Fitting a Minibinder to a Fungal Cupin Surface

How does a helical protein grip a surface where aromatic rings, exposed backbone and charged side chains lie side by side? Covering the rings takes nonpolar bulk, yet any polar group buried along the way needs a partner. That was the problem posed by a putative cupin domain protein from Dothideomycetes. Every structure and binding verdict here was computed, and none was tested by experiment.

The target sequence was: MESATGQIEPEAYWVKPTPHVPNSRLPILVYRDALKDTSPENILATIEPNGWLKGGQWKAYYVAHFHSNAHECYGVIKGSNVYLLGKSDIDPDVDEEGQAYGLKLFVQKGDVFVFPAGIAHASFEAKDDYEFVGLYPDRLLDKQAEIIKRPLKATKTD

The starting minibinder, 91 residues long, was: MEEEEAMAIFLLLVILGQVPDIPDEELNRLADKVDEAFEKNDKKAVLQIFRDIFKKYPDKFTKQQKKSTMDNVRYVLYGEDGDDVDDDDDQ

Folding the sequences together gives this model.
Amino acid sequence: MESATGQIEPEAYWVKPTPHVPNSRLPILVYRDALKDTSPENILATIEPNGWLKGGQWKAYYVAHFHSNAHECYGVIKGSNVYLLGKSDIDPDVDEEGQAYGLKLFVQKGDVFVFPAGIAHASFEAKDDYEFVGLYPDRLLDKQAEIIKRPLKATKTD
Amino acid sequence: MEEEEAMAIFLLLVILGQVPDIPDEELNRLADKVDEAFEKNDKKAVLQIFRDIFKKYPDKFTKQQKKSTMDNVRYVLYGEDGDDVDDDDDQ
Repeated sequence: MESATGQIEPEAYWVKPTPHVPNSRLPILVYRDALKDTSPENILATIEPNGWLKGGQWKAYYVAHFHSNAHECYGVIKGSNVYLLGKSDIDPDVDEEGQAYGLKLFVQKGDVFVFPAGIAHASFEAKDDYEFVGLYPDRLLDKQAEIIKRPLKATKTD
Repeated sequence: MEEEEAMAIFLLLVILGQVPDIPDEELNRLADKVDEAFEKNDKKAVLQIFRDIFKKYPDKFTKQQKKSTMDNVRYVLYGEDGDDVDDDDDQ
């Protein structure tokens, strides 16, 4: 099923590096209400033709992590979540000038969003049995161990 | 299934990333244990591997982080039907 929505203008957000997370110069992209049928089958049929592969289907997850060499795409099946993007579990909440590290980003059923390699992510507040399909470029699964260890070794996790 | 094992290995790697200085040998050993449990279709063994990690490193995870990890492992193993499969009340 083609994305007849190639004309949908996504929201774009950027997150700056933190003391423990490099993040990315590429933006986080959010396509609001891009999925009218949020079944996992339709999410995959909509997104995979654009160069993505299913990585998994997940509930809310609160451990911050990032992938050093893989972008991720999420299609939201149900519920809602406020993500904390661009901040590790060991980063302070604010910089020395009082500005917040990271970005809180609300998503809900029907949204599709993409975040670049290097951007930390975790749920901050999920509701209504939040569930999503996660998709990755086709090279990721063989290298997951190295991806996870590399970012965490560069970022203090205590 | 191969997809479910990949998902479980991903969760393993994420939580082990919160344990600094874990030797590569130990990480590989734990990944091998997950793989062996999937080969035997031993879903309880997969759950126990994650519980053992949380018991070994209790100060590395918040309660919410542990719960959401176990919720997702159960979801990988049992789908929506896993709500009460493992209350983890006495293992």

Binder helices 1 and 4 lay against a target strand and loop running from Lys54 to His67. Each step altered the baseline, the best design up to that point, and was judged against it.

The first step changed methionine 7 to aspartate in helix 1 and tyrosine 75 to arginine in helix 4. By the model, this design was less likely to bind. Met7 had covered target Gly56, Gln57 and Trp58, whereas aspartate only grazed Trp58. Arg75 formed a salt bridge with target Glu131, but sat near the positive Lys59 and gave up the tyrosine's packing on Gln57 and Trp58. The binder shifted, and its Phe10 and Leu11 also left Trp58, so lost packing probably outweighed the gains.

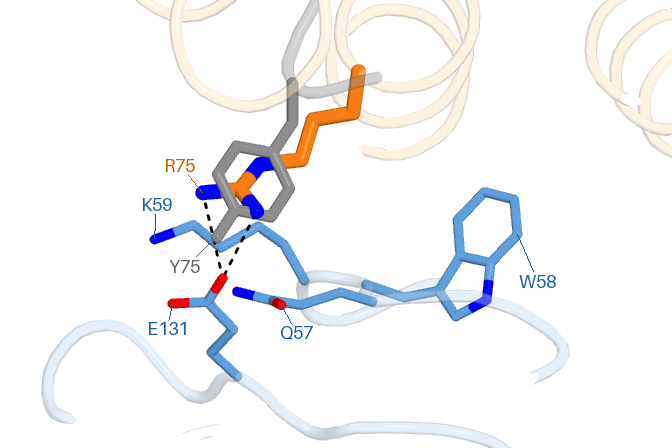
Tyrosine 75 to arginine beside target Gln57, Trp58, Lys59 and Glu131, with the old side chain gray, the new one orange and target residues blue. Each close-up shows one of several predicted models, with close polar atoms joined by dashes; some don't hold up in repeat predictions, and the text doesn't count them.

Next came methionine 7 to lysine with serine 68 to phenylalanine in helix 4. The model rated the pair far less likely to bind and could not place the binder reliably. Ser68 had nestled against target Tyr61 and hydrogen-bonded to the backbone of Tyr62. A phenyl ring cannot make that bond and may not have fitted, though a charge at position 7 could also have been responsible.

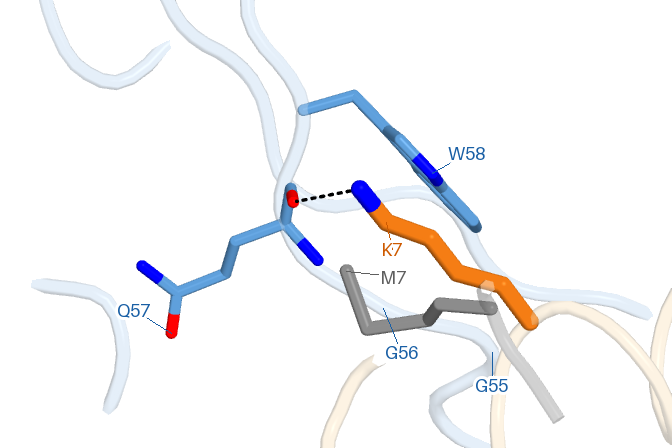
Methionine 7 to lysine, with target Gly55, Gly56, Gln57 and Trp58.

The third step combined methionine 7 to glutamine with tyrosine 75 to phenylalanine. The result was more likely to bind, by the model, and became the baseline. Gln7 still lay on target Gly56 and Trp58 and added a hydrogen bond to the backbone of Gln57. Phe75 lost the hydroxyl's bonds to target Gln57 and Glu131 but kept all the ring's packing. A neutral amide seemed to suit the exposed strand, although either substitution could have supplied the gain.

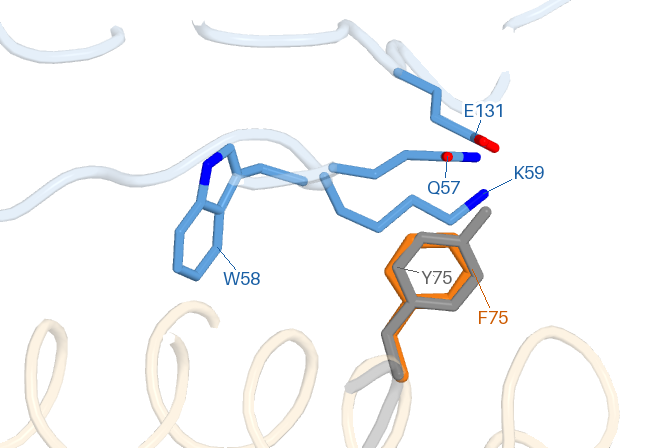
Tyrosine 75 to phenylalanine, with target Gln57, Trp58, Lys59 and Glu131.

Phenylalanine 10 to methionine and glutamine 18 to tyrosine followed, both in helix 1. The model judged this design more likely to bind, and both were carried forward. Phe10 had touched target Trp58 and His67; the flexible methionine kept Trp58 and reached Ile148 instead. Tyr18 stayed against target Val63, trading glutamine's hydrogen bond with Asp89 for one to the backbone of Ala64. Closer fit at either position could explain the gain.

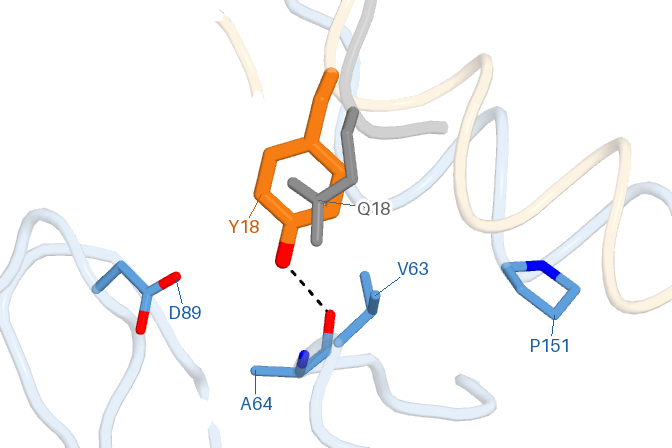
Glutamine 18 to tyrosine, with target Val63, Ala64, Asp89 and Pro151.

The fifth step changed isoleucine 9 to valine in helix 1 and asparagine 72 to glycine in helix 4. Binding became far less likely in the model, with no dependable placement. Ile9 had rested on target Ile148, while Asn72 had packed on Trp58 and Lys59 and bonded to the backbone of Lys59 and Ala60. Glycine has no side chain for those jobs and tends to loosen helices, making it the likelier cause.

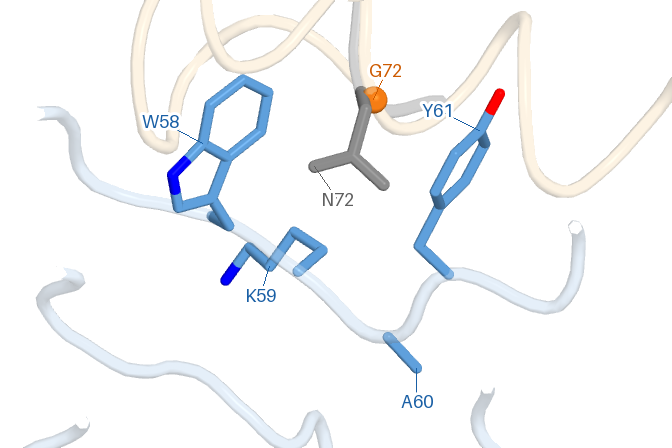
Asparagine 72 to glycine, laid onto the earlier design's pose, with target Trp58, Lys59, Ala60 and Tyr61.

Valine 14 to isoleucine in helix 1 was then paired with alanine 31 to lysine in helix 2. By the model, the pair was far less likely to bind, and its position was uncertain. Val14 had sat among target Tyr61, Val63 and His65, while Ala31 had no lasting target contact. Crowding at the interface or a disturbed binder fold was conceivable, but the contacts did not settle it.

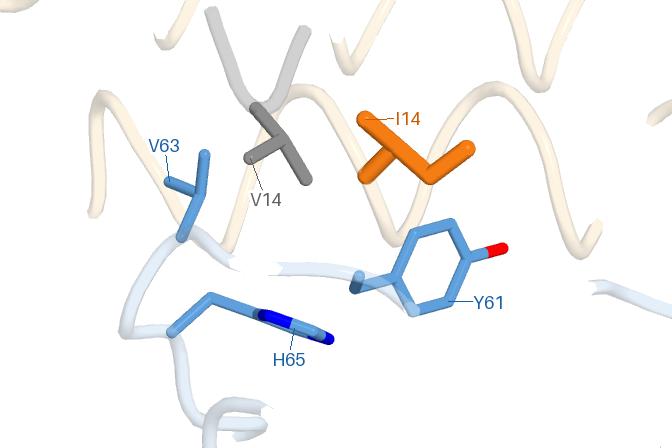
Valine 14 to isoleucine, with target Tyr61, Val63 and His65.

The seventh step made leucine 11 to isoleucine in helix 1 and glutamate 80 to valine in helix 5. The model found this variant less likely to bind. Leu11 had spanned target Trp58 and Tyr61, but isoleucine, branching nearer the backbone, reached only Trp58. Val80 lost glutamate's salt bridges to target Lys59 and Lys78 and made no regular contact in their place. Either loss could have mattered.

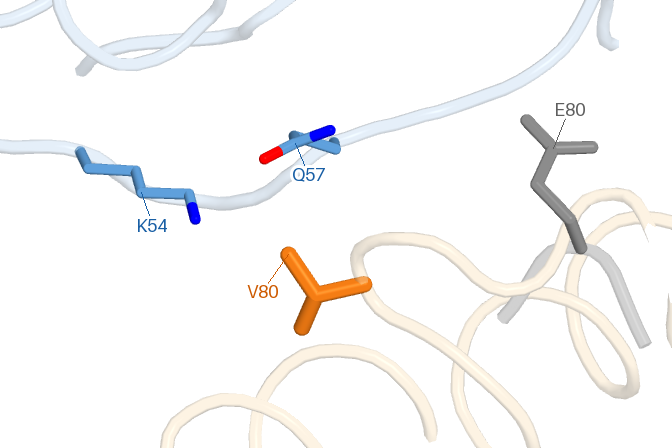
Glutamate 80 to valine, with the old binder laid onto the new pose and target Lys54 and Gln57 drawn.

Leucine 13 to aspartate in helix 1 came next, together with valine 14 to isoleucine again. This design was more likely to bind, by the model, and took over as the baseline. Leu13 had packed on target Ile148; aspartate only brushed Ile148 and Arg150, whose positive charge may have suited it. Ile14 kept valine's three partners, perhaps filling the space better, and binder Met10 gained contact with target Tyr136. Isoleucine evidently could fit, which cast suspicion on Lys31 in the sixth step, though Asp13 might have made the difference.

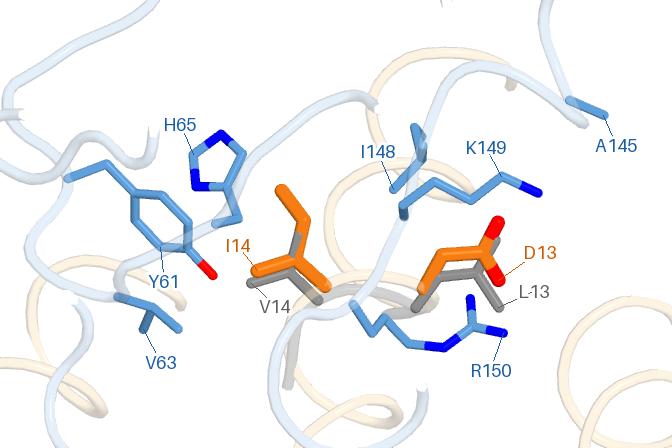
Valine 14 to isoleucine and leucine 13 to aspartate, with target Tyr61, Val63, His65, Ile148 and Arg150.

The ninth step changed glutamate 3 to aspartate and tyrosine 18 to leucine, both in helix 1. The model considered the result less likely to bind. One carbon shorter, Asp3 lost the salt bridge and packing with target Lys54. Leu18 still met target Val63 but could not hydrogen-bond to Ala64, and binder Gln65 lost its hold on target Tyr62. Both positions seemed to need reach and a polar tip.

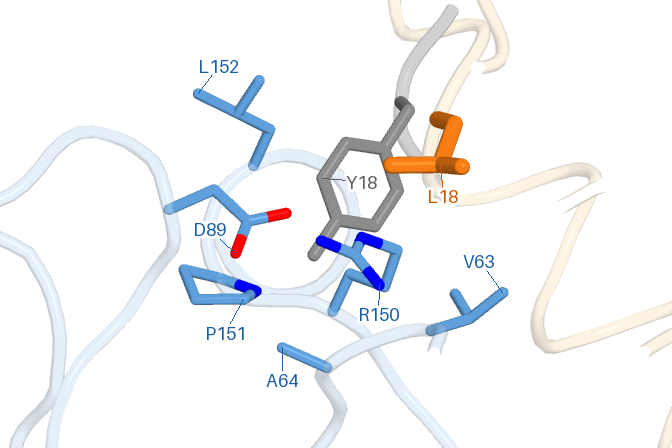
Tyrosine 18 to leucine, with target Val63, Ala64, Asp89 and Arg150.

Then came leucine 16 to arginine in helix 1 and glutamate 80 to glutamine. By the model, binding was about as likely as before, so the baseline stayed. Leu16 had only skimmed target Arg150, and arginine found no steady partner. Gln80 replaced the salt bridges with hydrogen bonds to target Lys59 and Glu131. Shedding the charge also removed repulsion from target Asp129 and Glu131, plausibly an even trade.

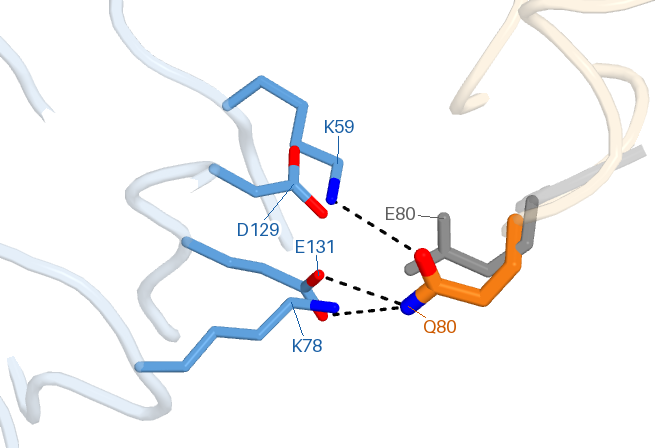
Glutamate 80 to glutamine, with target Lys59, Lys78, Asp129 and Glu131.

The eleventh step introduced isoleucine 14 to proline and, in helix 4, glutamine 65 to arginine. This variant was far less likely to bind in the model, which found no convincing arrangement. Proline probably disrupted helix 1 where it met target Tyr61, Val63 and His65. Gln65 had packed on target Tyr62 and Val63 and bonded to both the Tyr62 backbone and Asp89, a geometry the longer arginine might not reproduce.

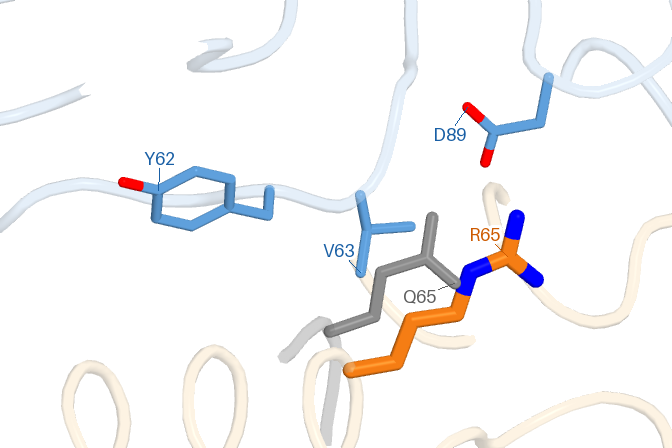
Glutamine 65 to arginine, laid onto the earlier design's pose, with target Tyr62, Val63 and Asp89.

Aspartate 21 to asparagine in a loop was tried with leucine 27 to lysine in helix 2. The modelled likelihood of binding was essentially unchanged, and neither was kept. The binder shifted, but neither position held a steady target contact before or after, which probably explained the indifference.

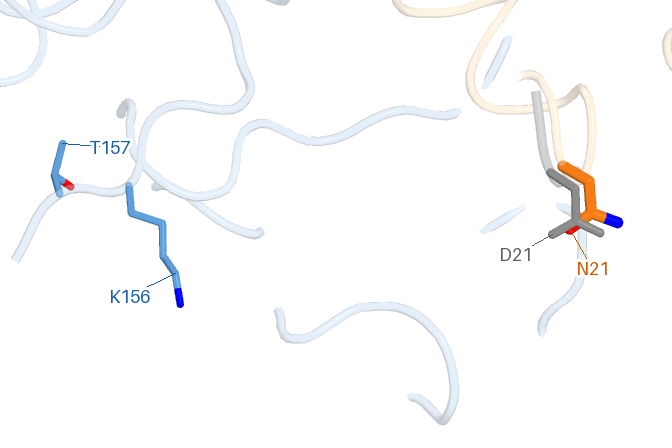
Aspartate 21 to asparagine, with target Lys156 and Thr157.

The thirteenth step changed aspartate 13 to leucine and glycine 17 to alanine, both in helix 1. The model rated it far less likely to bind and gave no trustworthy placement. Asp13 had lightly touched target Ile148 and Arg150, and Gly17 had lain just against Arg150, Leu152 and Lys153. Since earlier baselines had accommodated Leu13, the added methyl at position 17 may have lacked room, but it was never tested alone.

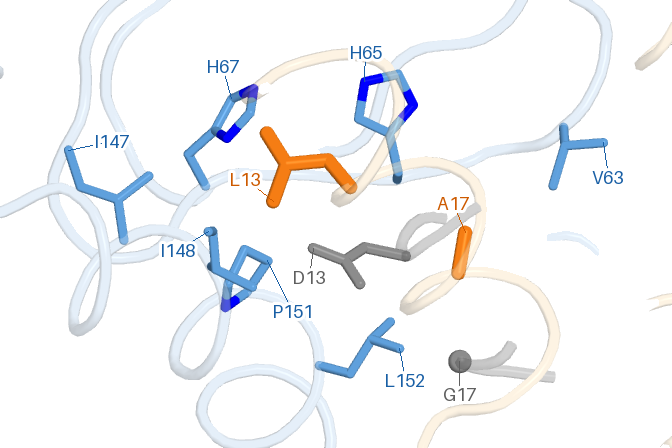
Aspartate 13 to leucine and glycine 17 to alanine, with target Val63, His65, Ile148, Pro151 and Leu152.

Alanine 6 to histidine in helix 1 was combined with leucine 27 to isoleucine. The design was roughly as likely to bind, by the model, and the baseline stood. Ala6 had only grazed target Gln144, histidine made no lasting contact, and position 27 still had none. Both appeared peripheral.

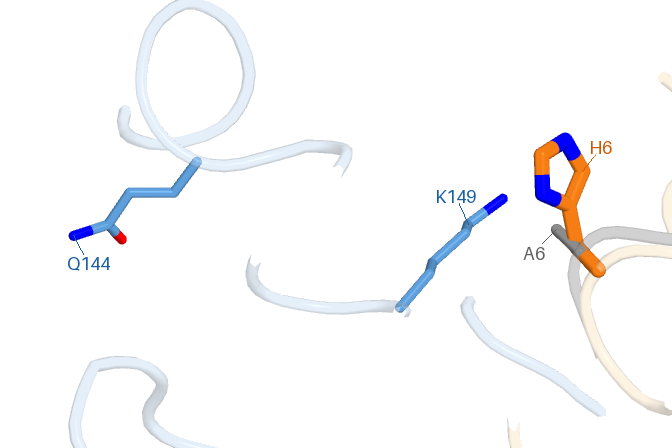
Alanine 6 to histidine, with target Gln144 and Lys149.

The fifteenth step changed glutamine 7 to lysine and, in helix 4, glutamine 64 to alanine. By the model, binding was far less likely, with no reliable placement. Gln7 had bonded to the target's Gln57 backbone, and Gln64 had packed on target Tyr62, which alanine might not reach. Lys7 had now featured in two such results, perhaps repelled by target Lys54 and Lys59, though always with a second substitution.

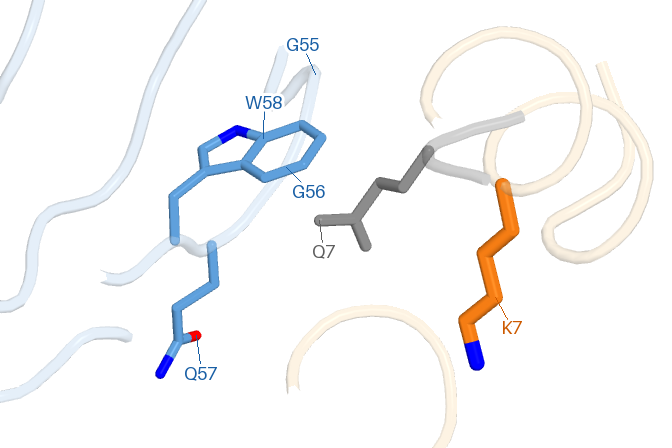
Glutamine 7 to lysine, laid onto the earlier design's pose, with target Gly55, Gly56, Gln57 and Trp58.

The best design overall came from the eighth step and carried Gln7, Met10, Asp13, Ile14, Tyr18 and Phe75. The model placed it confidently and judged it far more likely to bind than the starting design.

Its sequence was: MEEEEAQAIMLLDIILGYVPDIPDEELNRLADKVDEAFEKNDKKAVLQIFRDIFKKYPDKFTKQQKKSTMDNVRFVLYGEDGDDVDDDDDQ

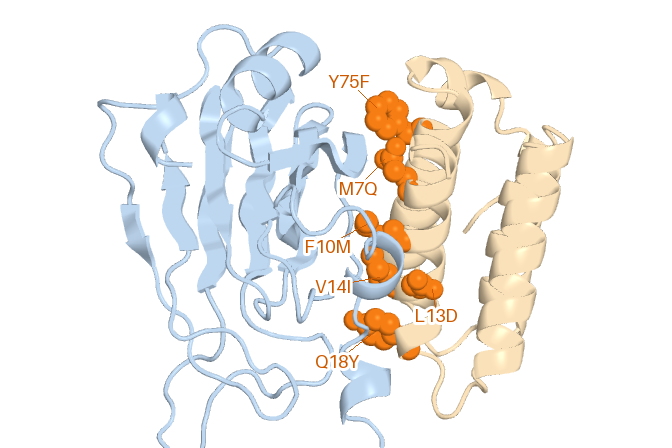
The whole final complex, with the target pale blue, the binder pale orange and side chains that differ from the start as orange spheres.

What, then, did this target want? The predictions favored nonpolar cover for its Trp58, Tyr61 and Val63, supplied by binder Met10, Leu11, Ile14 and the ring of Phe75. They also favored neutral hydrogen-bonding side chains facing its exposed backbone: binder Gln7, Tyr18, Gln65, Ser68 and Asn72. Binder Gln64 and Thr69 added contact with the target's tyrosines. At the edges, the preferred designs had a long acidic residue at binder position 3 for target Lys54, and glutamate or glutamine at position 80.

Because substitutions came in pairs, the warnings remained inferences. The predictions argued against charge at binder positions 7 and 75, extra bulk at 17, 65 and 68, lysine at 31, and proline or glycine at 14 and 72 respectively. Above all, they favored covering the target's rings while keeping its backbone supplied with partners.